Client: How does a minibinder hold on to a site where nonpolar side chains lie among charged loops, and covering the former risks stripping water from the latter? My target is a DUF1893 domain-containing protein from Chloroflexota.

The target sequence is: MFKLFLDSDDTLRIYQDEILLFSSEKDRLLPLMQYIADCGPGRQPVTIFDKVMGNAAALLAVKANCQEVYSPLGSELAIKTLEKHGIEYHLTEIVPYIQRPDGKGMCPMEKLSLDKTPEEFYKEMKSRIEANK

The starting binder, of 74 residues, is: MTAHQREVEQAFREFKGLTDPALRAELRRAILAAERGPEGVREAKRVVKDAMKKAPPHLYMIYFELLPIVDRAQ

In silico complex, binder last:
Amino acid sequence: MFKLFLDSDDTLRIYQDEILLFSSEKDRLLPLMQYIADCGPGRQPVTIFDKVMGNAAALLAVKANCQEVYSPLGSELAIKTLEKHGIEYHLTEIVPYIQRPDGKGMCPMEKLSLDKTPEEFYKEMKSRIEANK
Amino acid sequence: MTAHQREVEQAFREFKGLTDPALRAELRRAILAAERGPEGVREAKRVVKDAMKKAPPHLYMIYFELLPIVDRAQ
């Protein structure tokens, strides 16, 4: 399943018991926010495939009732969150934090996610999405 | 220079990990062409997504930042 995900244009896939529940080609955190708002969390845990597992994605994985994540890229910050919440992870490449594209520090979502619970981060993201309207 | 052309120039000036000259030129050309119309946008997205699939994962954020630039071309 992970190789198929990597070869696809999907940035996010969410499975429950081998059944694909949700997928998206959209970038960043909006697909995962959409899944939580529309579909989740369900009673049974899910497996998440995401192209970038930063701490923001990890916090939202907790909100989604995730038990296991697969990603080609993860941050050490995300690992701390995943371990704190008992989520298994399979990360191909691990970096200290998710960098900005210009290489000049931590990406804004990684930075925004610091020192927040999953619920606090989810609420902050909802507020920012609403303010961007 | 159009607003799109300015945004593309700024992005390629700032993005640290796009060091391969041939790939950089291909991406730049495709993304600049996006302002020509809907087919330009579709082709630019294809080029960016294909490049991302071949890129080292630590560069994925660069490709994710290029996609909105393509979308804003129209």

Consultant: In general, by fitting the nonpolar surface closely while leaving each charge a partner or access to water. Every structure and binding effect I describe is a computational prediction, with no experiment behind it.

Client: Let's compare each round of binder substitutions with the incumbent, the best design so far. Could you tell me whether F15R improves affinity?

Consultant: No, predicted affinity drops sharply. In the starting binder, F15 sits in a loop and rests against target P101, a common pairing of an aromatic ring with proline. With arginine there is no reliable binding arrangement. I infer that a flexible, charged side chain is a poor partner for that nonpolar ring.

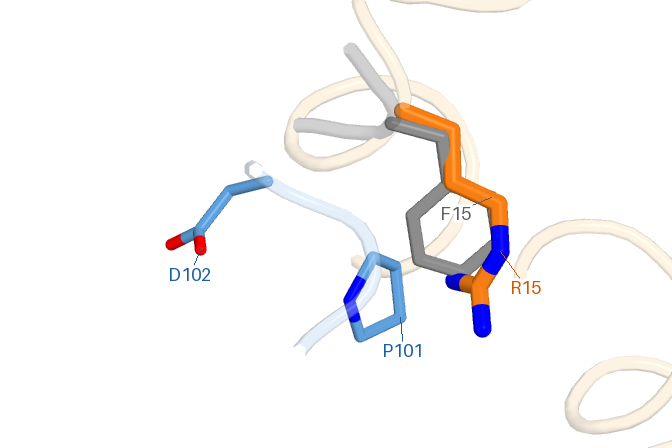
Binder F15R beside target P101 and D102, with the old side chain gray, the new one orange and target residues blue. Dashes in these pictures mark polar contacts in a single prediction; a bond that most other predictions lack is treated as absent in the text.

Client: Is F64N expected to be affinity-enhancing or affinity-reducing?

Consultant: Expected to be strongly reducing. Binder F64, on helix 4, lies against target T11, D27, K51 and V52. Asparagine is smaller and polar, and the variant cannot be placed with confidence. The broad ring probably covers surface that a short amide cannot.

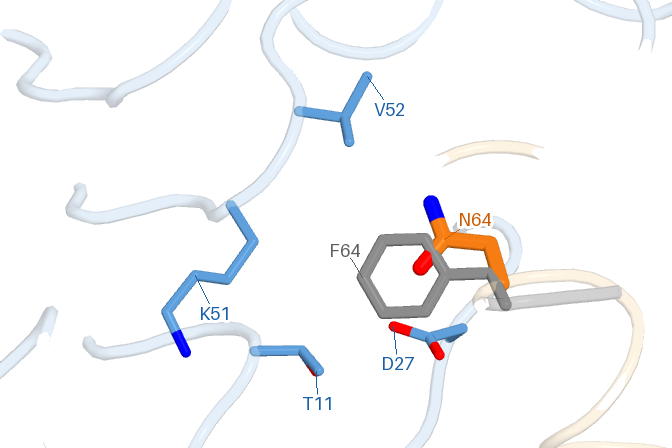
F64N with target T11, D27, K51 and V52.

Client: Is the E65Q variant predicted to improve on the incumbent?

Consultant: No, a large predicted step backward. On binder helix 4, E65 forms a salt bridge with target R28 and touches target P101. Glutamine keeps nearly the same shape without the charge, yet the complex becomes uncertain, which suggests that the charge matters.

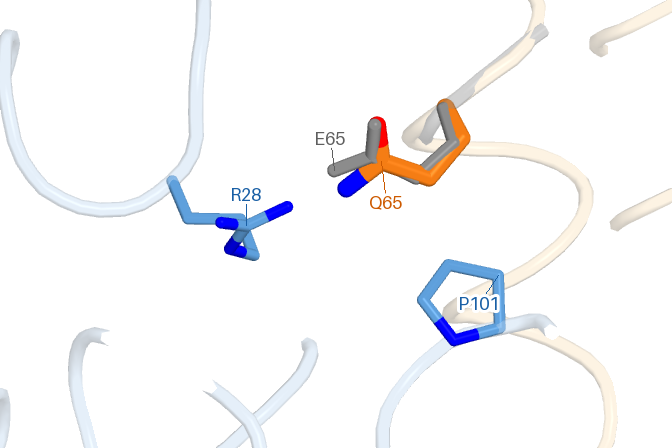
E65Q with target R28 and P101.

Client: Does F15N improve affinity for the target?

Consultant: No, computed affinity falls steeply. The ring that meets target P101 gives way to a small amide, and no dependable pose emerges. Since a neutral replacement also fares badly, arginine's charge is unlikely to be the whole trouble at this position.

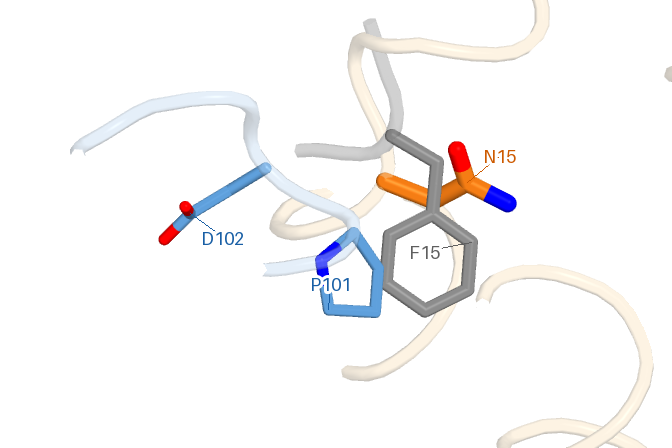
F15N with target P101 and D102.

Client: Should I expect F15W/K16N to enhance or reduce affinity?

Consultant: Expect a large reduction. In the binder's loop, F15 leans on target P101, while K16 only grazes target P101 and D102. The variant's placement is too doubtful to read new contacts. Tryptophan may be too bulky, or asparagine may alter the loop; this round cannot separate them.

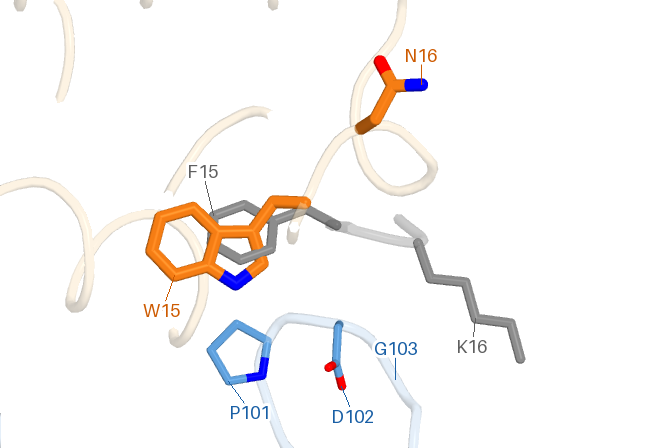
F15W/K16N with target P101, D102 and G103.

Client: Would E65F be an improvement on the incumbent?

Consultant: No, it is predicted to be far worse, with no settled pose. Phenylalanine could in principle cover target P101, as the glutamate does, but it cannot form the salt bridge to target R28. Together with E65Q, that points to a need for the carboxylate.

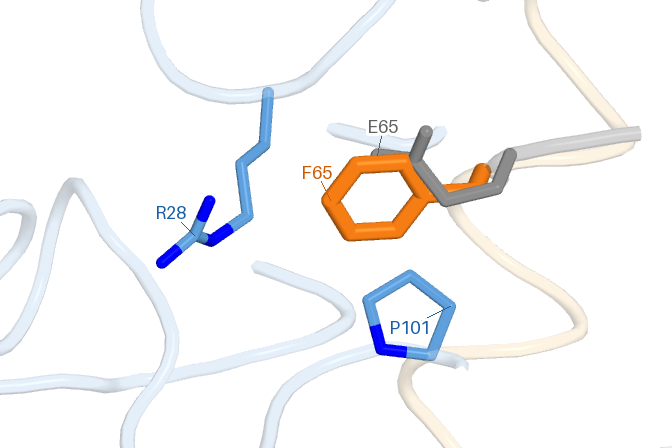
E65F with target R28 and P101.

Client: Can you tell me whether M61F raises affinity?

Consultant: No, modelled affinity drops a long way. Binder M61 reaches from helix 4 to target V52 and I98, whereas the phenylalanine variant has no trustworthy fit. Both side chains are nonpolar, so shape is the likely issue: methionine can bend into a space that a rigid ring may not enter.

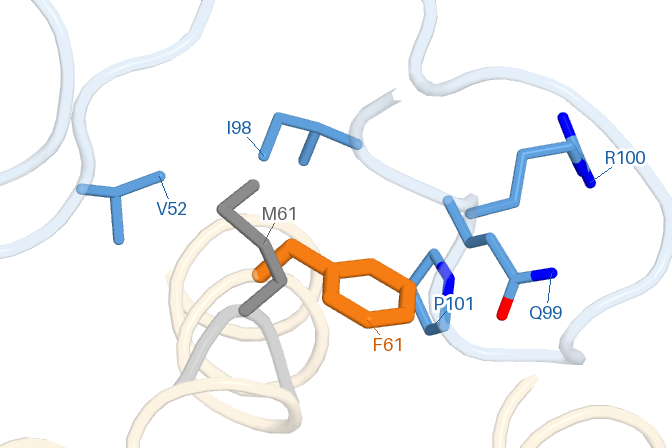
M61F with target V52, I98, Q99, R100 and P101.

Client: Is Y60V expected to be enhancing or reducing?

Consultant: Expected to be heavily reducing. Binder Y60, also on helix 4, spans target K51, V52 and P72. With valine, the docking is unresolved. A short, branched side chain presumably lacks the reach, and valine is also a mediocre helix former.

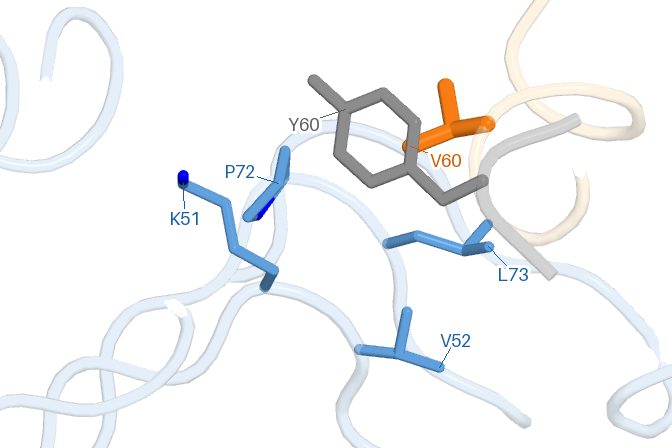
Y60V with target K51, V52, P72 and L73.

Client: Is F15G predicted to do better than the incumbent?

Consultant: No, a major step backward in the prediction, and no credible complex results. Glycine removes the side chain that meets target P101 and gives the binder's loop more freedom. Either effect could be costly.

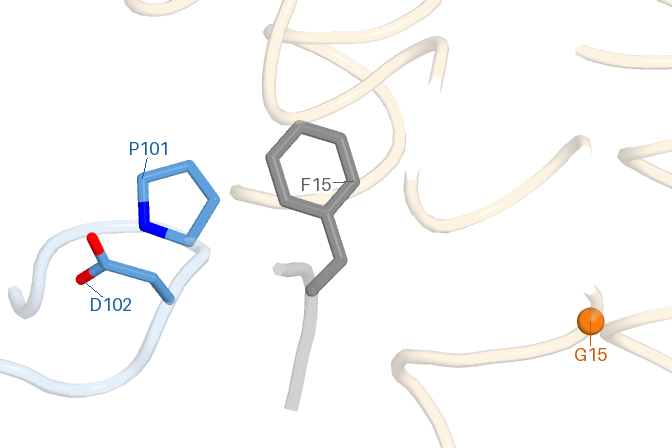
The F15G variant laid onto the earlier design's pose, with target P101 and D102.

Client: Does the pair F15V/Y60L improve affinity?

Consultant: No, predicted affinity is much lower. The binder gives up two rings, one against target P101 and one across target K51, V52 and P72, and its position becomes unclear. Staying nonpolar is apparently insufficient for this pair, though I cannot divide the blame.

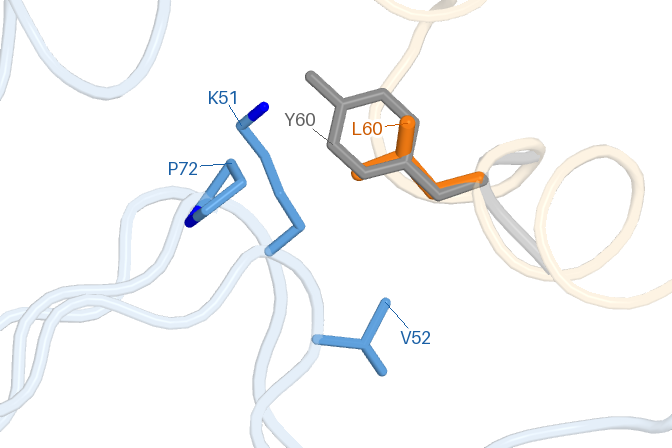
Y60L with target K51, V52 and P72.

Client: Which way is E14R/K16N expected to move affinity?

Consultant: It is expected to fall greatly. Binder E14, on helix 1, sits near the like charge of target D102, so arginine looks attractive on paper. But no convincing pose remains, and binder K16's faint contact with target P101 and D102 hardly explains that. K16N appears in two poor pairs but never alone, so its role stays open.

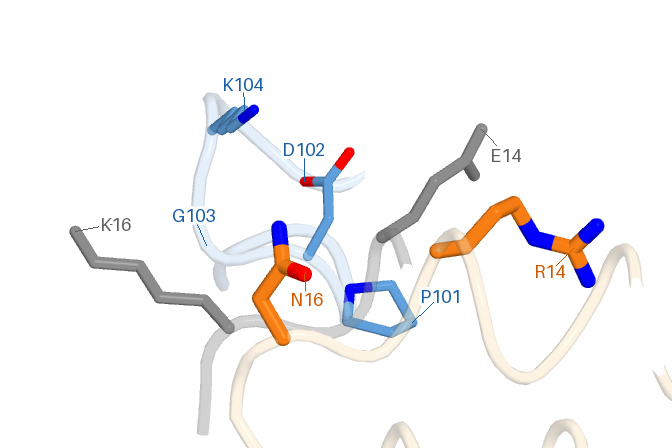
E14R/K16N with target P101, D102, G103 and K104.

Client: Is F15I/F64Y predicted to be an improvement?

Consultant: No, it is predicted to be roughly equal, so the starting design remains the incumbent. Binder I15 only brushes target P101 and D102, and binder E14 is no longer close to that aspartate. Binder Y64 keeps target T11, D27 and V52, loses target K51, and adds a backbone hydrogen bond with target R28. Gains may offset losses. Evidently a ring at position 15 is dispensable in this combination.

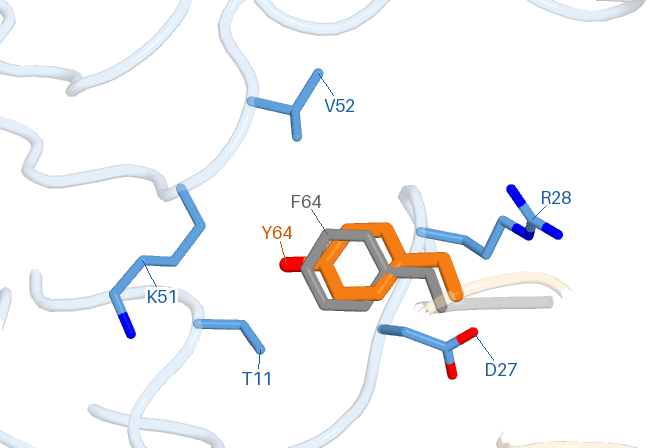
F64Y with target T11, D27, R28, K51 and V52.

Client: Could you tell me whether P57A improves affinity?

Consultant: No, computed affinity drops severely. Binder P57, on helix 4, touches target P72 and L73, and alanine touches both too, so the contacts don't explain the loss. Proline's constrained backbone may help position the helix, but that is conjecture.

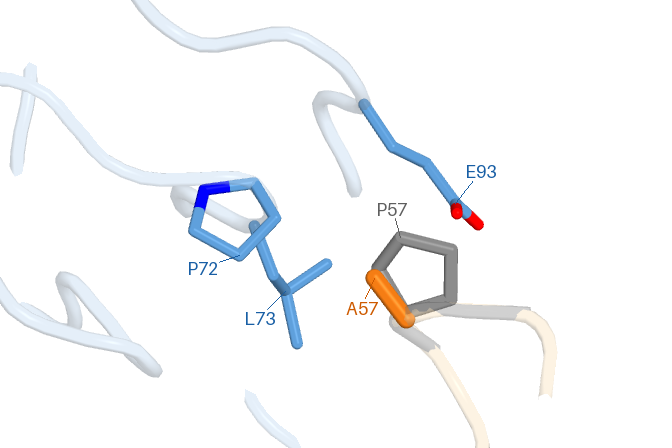
P57A with target P72, L73 and E93.

Client: Is T19N/K49R expected to be affinity-enhancing or affinity-reducing?

Consultant: Expected to be enhancing, and both substitutions pass into the new incumbent. On binder helix 3, R49 lies against target D9 and forms a salt bridge with target E25, just as lysine does. Binder loop position 19 has no lasting target contact before or after. Arginine's broad, planar charged group may suit this acidic patch better, but the asparagine could help indirectly, so neither takes sole credit.

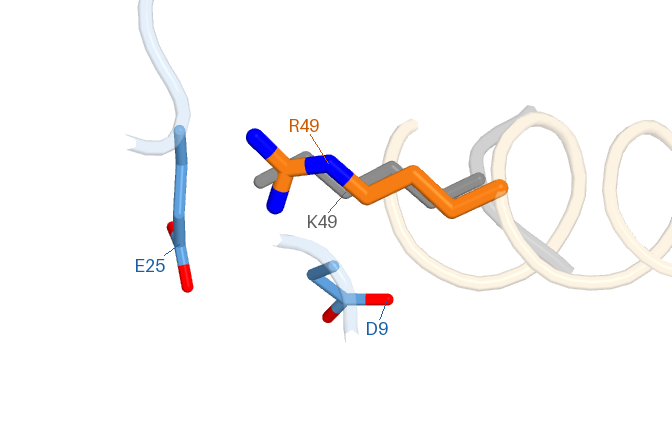
K49R with target D9 and E25.

Client: Is adding P68D predicted to improve on that incumbent?

Consultant: Yes, a predicted improvement, and it is carried forward. Binder P68, in helix 4, makes no persistent contact with the target. Aspartate forms a salt bridge with target R28, already the partner of binder E65. It also comes near the like charge of target D27, and binder M52 loses its contact with target K51. The new bridge may outweigh those costs, and removing a proline from within a helix may also steady the backbone.

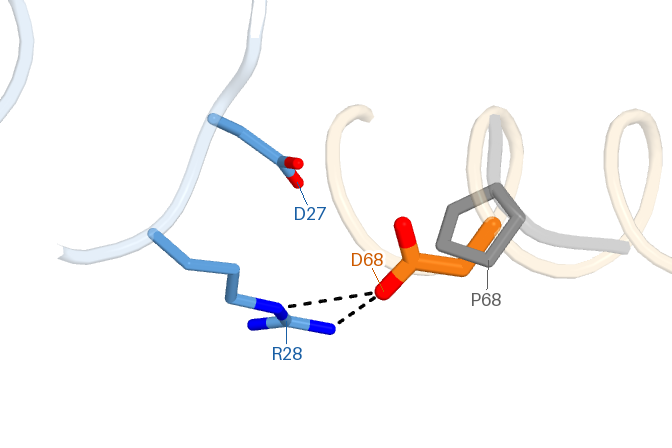
P68D with target D27 and R28.

Client: Does G37S improve affinity?

Consultant: No, predicted affinity is steady, and glycine stays. Neither residue at this binder loop position keeps any contact with the target, so a small polar addition plausibly has little to act on.

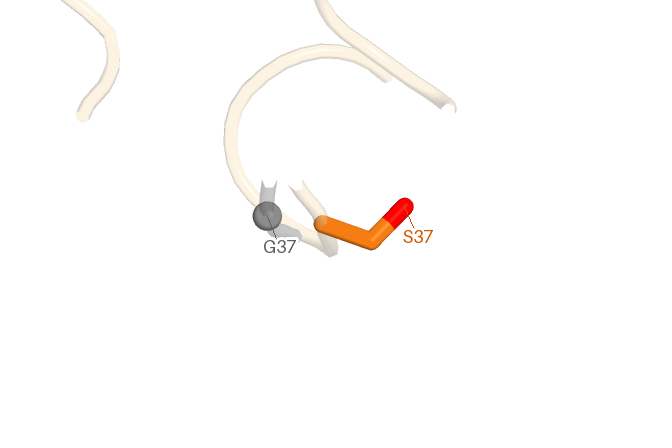
G37S, with no target residue close enough to be drawn.

Client: Would you expect F15Y/M61Q to enhance or reduce affinity?

Consultant: I expect it to reduce affinity, so the incumbent stands. Binder Y15 still rests on target P101. Binder Q61 keeps target I98 but loses target V52, and binder F64 comes away from target K51 and V52, although binder K53 gains packing against target D9. A polar amide may unsettle the nonpolar cluster, but the tyrosine's share is unknown.

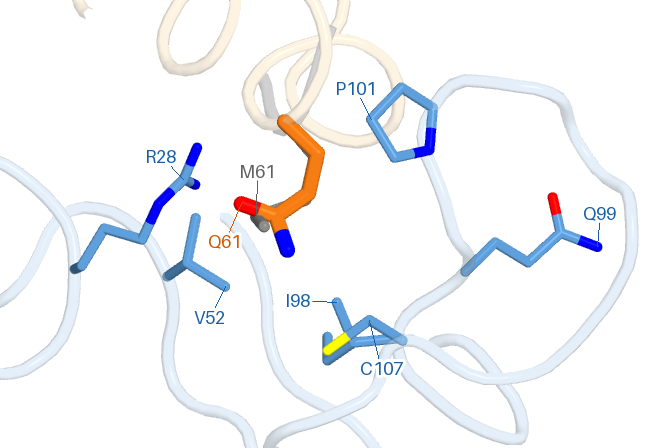
M61Q with target R28, V52, I98, Q99, P101 and C107.

Client: Is K53W predicted to improve on the incumbent?

Consultant: No, a big predicted step backward. Binder K53, on helix 3, forms a salt bridge with target D9. Tryptophan hydrogen-bonds to that aspartate and lies against both it and target K51, while binder F64 loses its own contact with that lysine. The added packing seems poor compensation for the charge pair, and the bulk may disturb its neighbors.

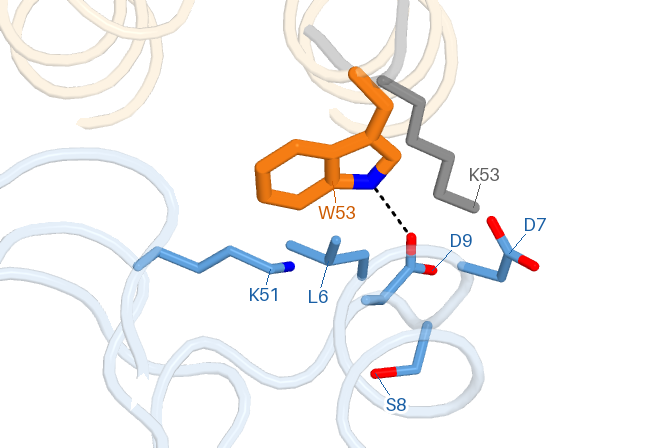
K53W with target L6, D7, S8, D9 and K51.

Client: Can you say whether H58R improves affinity?

Consultant: No, modelled affinity is about the same, so histidine stays. From binder helix 4, H58 rests against target E93 and hydrogen-bonds to it, including through the backbone. Arginine keeps the packing and exchanges those bonds for a salt bridge, apparently an even trade.

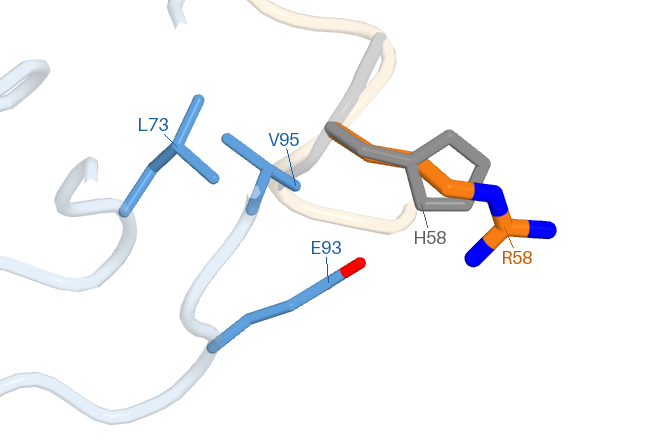
H58R with target L73, E93 and V95.

Client: Which design comes out best overall?

Consultant: The one carrying T19N/K49R/P68D. It is predicted to be far better than the start, with a confidently modelled interface that also includes a hydrogen bond between the backbones of binder K16 and target P101.

Its sequence is: MTAHQREVEQAFREFKGLNDPALRAELRRAILAAERGPEGVREAKRVVRDAMKKAPPHLYMIYFELLDIVDRAQ

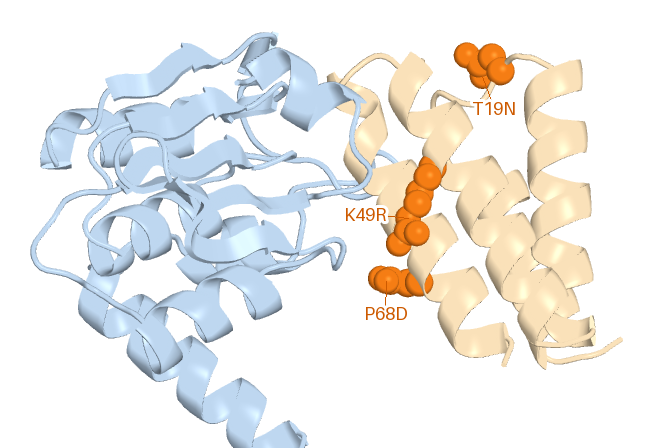
The whole final complex, with the target pale blue, the binder pale orange and the side chains changed by T19N/K49R/P68D as orange spheres.

Client: So what does this target want from a binder?

Consultant: The predictions favor a closely fitted nonpolar center on binder helix 4. That means proline at 57 against target P72 and L73, aromatic rings at 60 and 64 around target K51 and V52, and flexible methionine at 61 reaching target V52 and I98. Binder F15 and I62 cover target P101. Phenylalanine is the best-supported choice at 15, although isoleucine is tolerated alongside F64Y.

Around that center, they favor complementary charges: binder R49 and K53 facing target E25 and D9, and binder E65 and D68 sharing target R28. The support for R49 comes only in company with binder N19. At binder position 58, either histidine or arginine suits target E93.

They disfavor small or polar replacements for the rings, a rigid ring at 61, alanine at 57, and giving up the charges at 53 or 65, even for a larger contact surface. Each proline needs its own judgment: the predictions keep the one that touches the target at 57, and prefer an acid at 68, within reach of the target's arginine.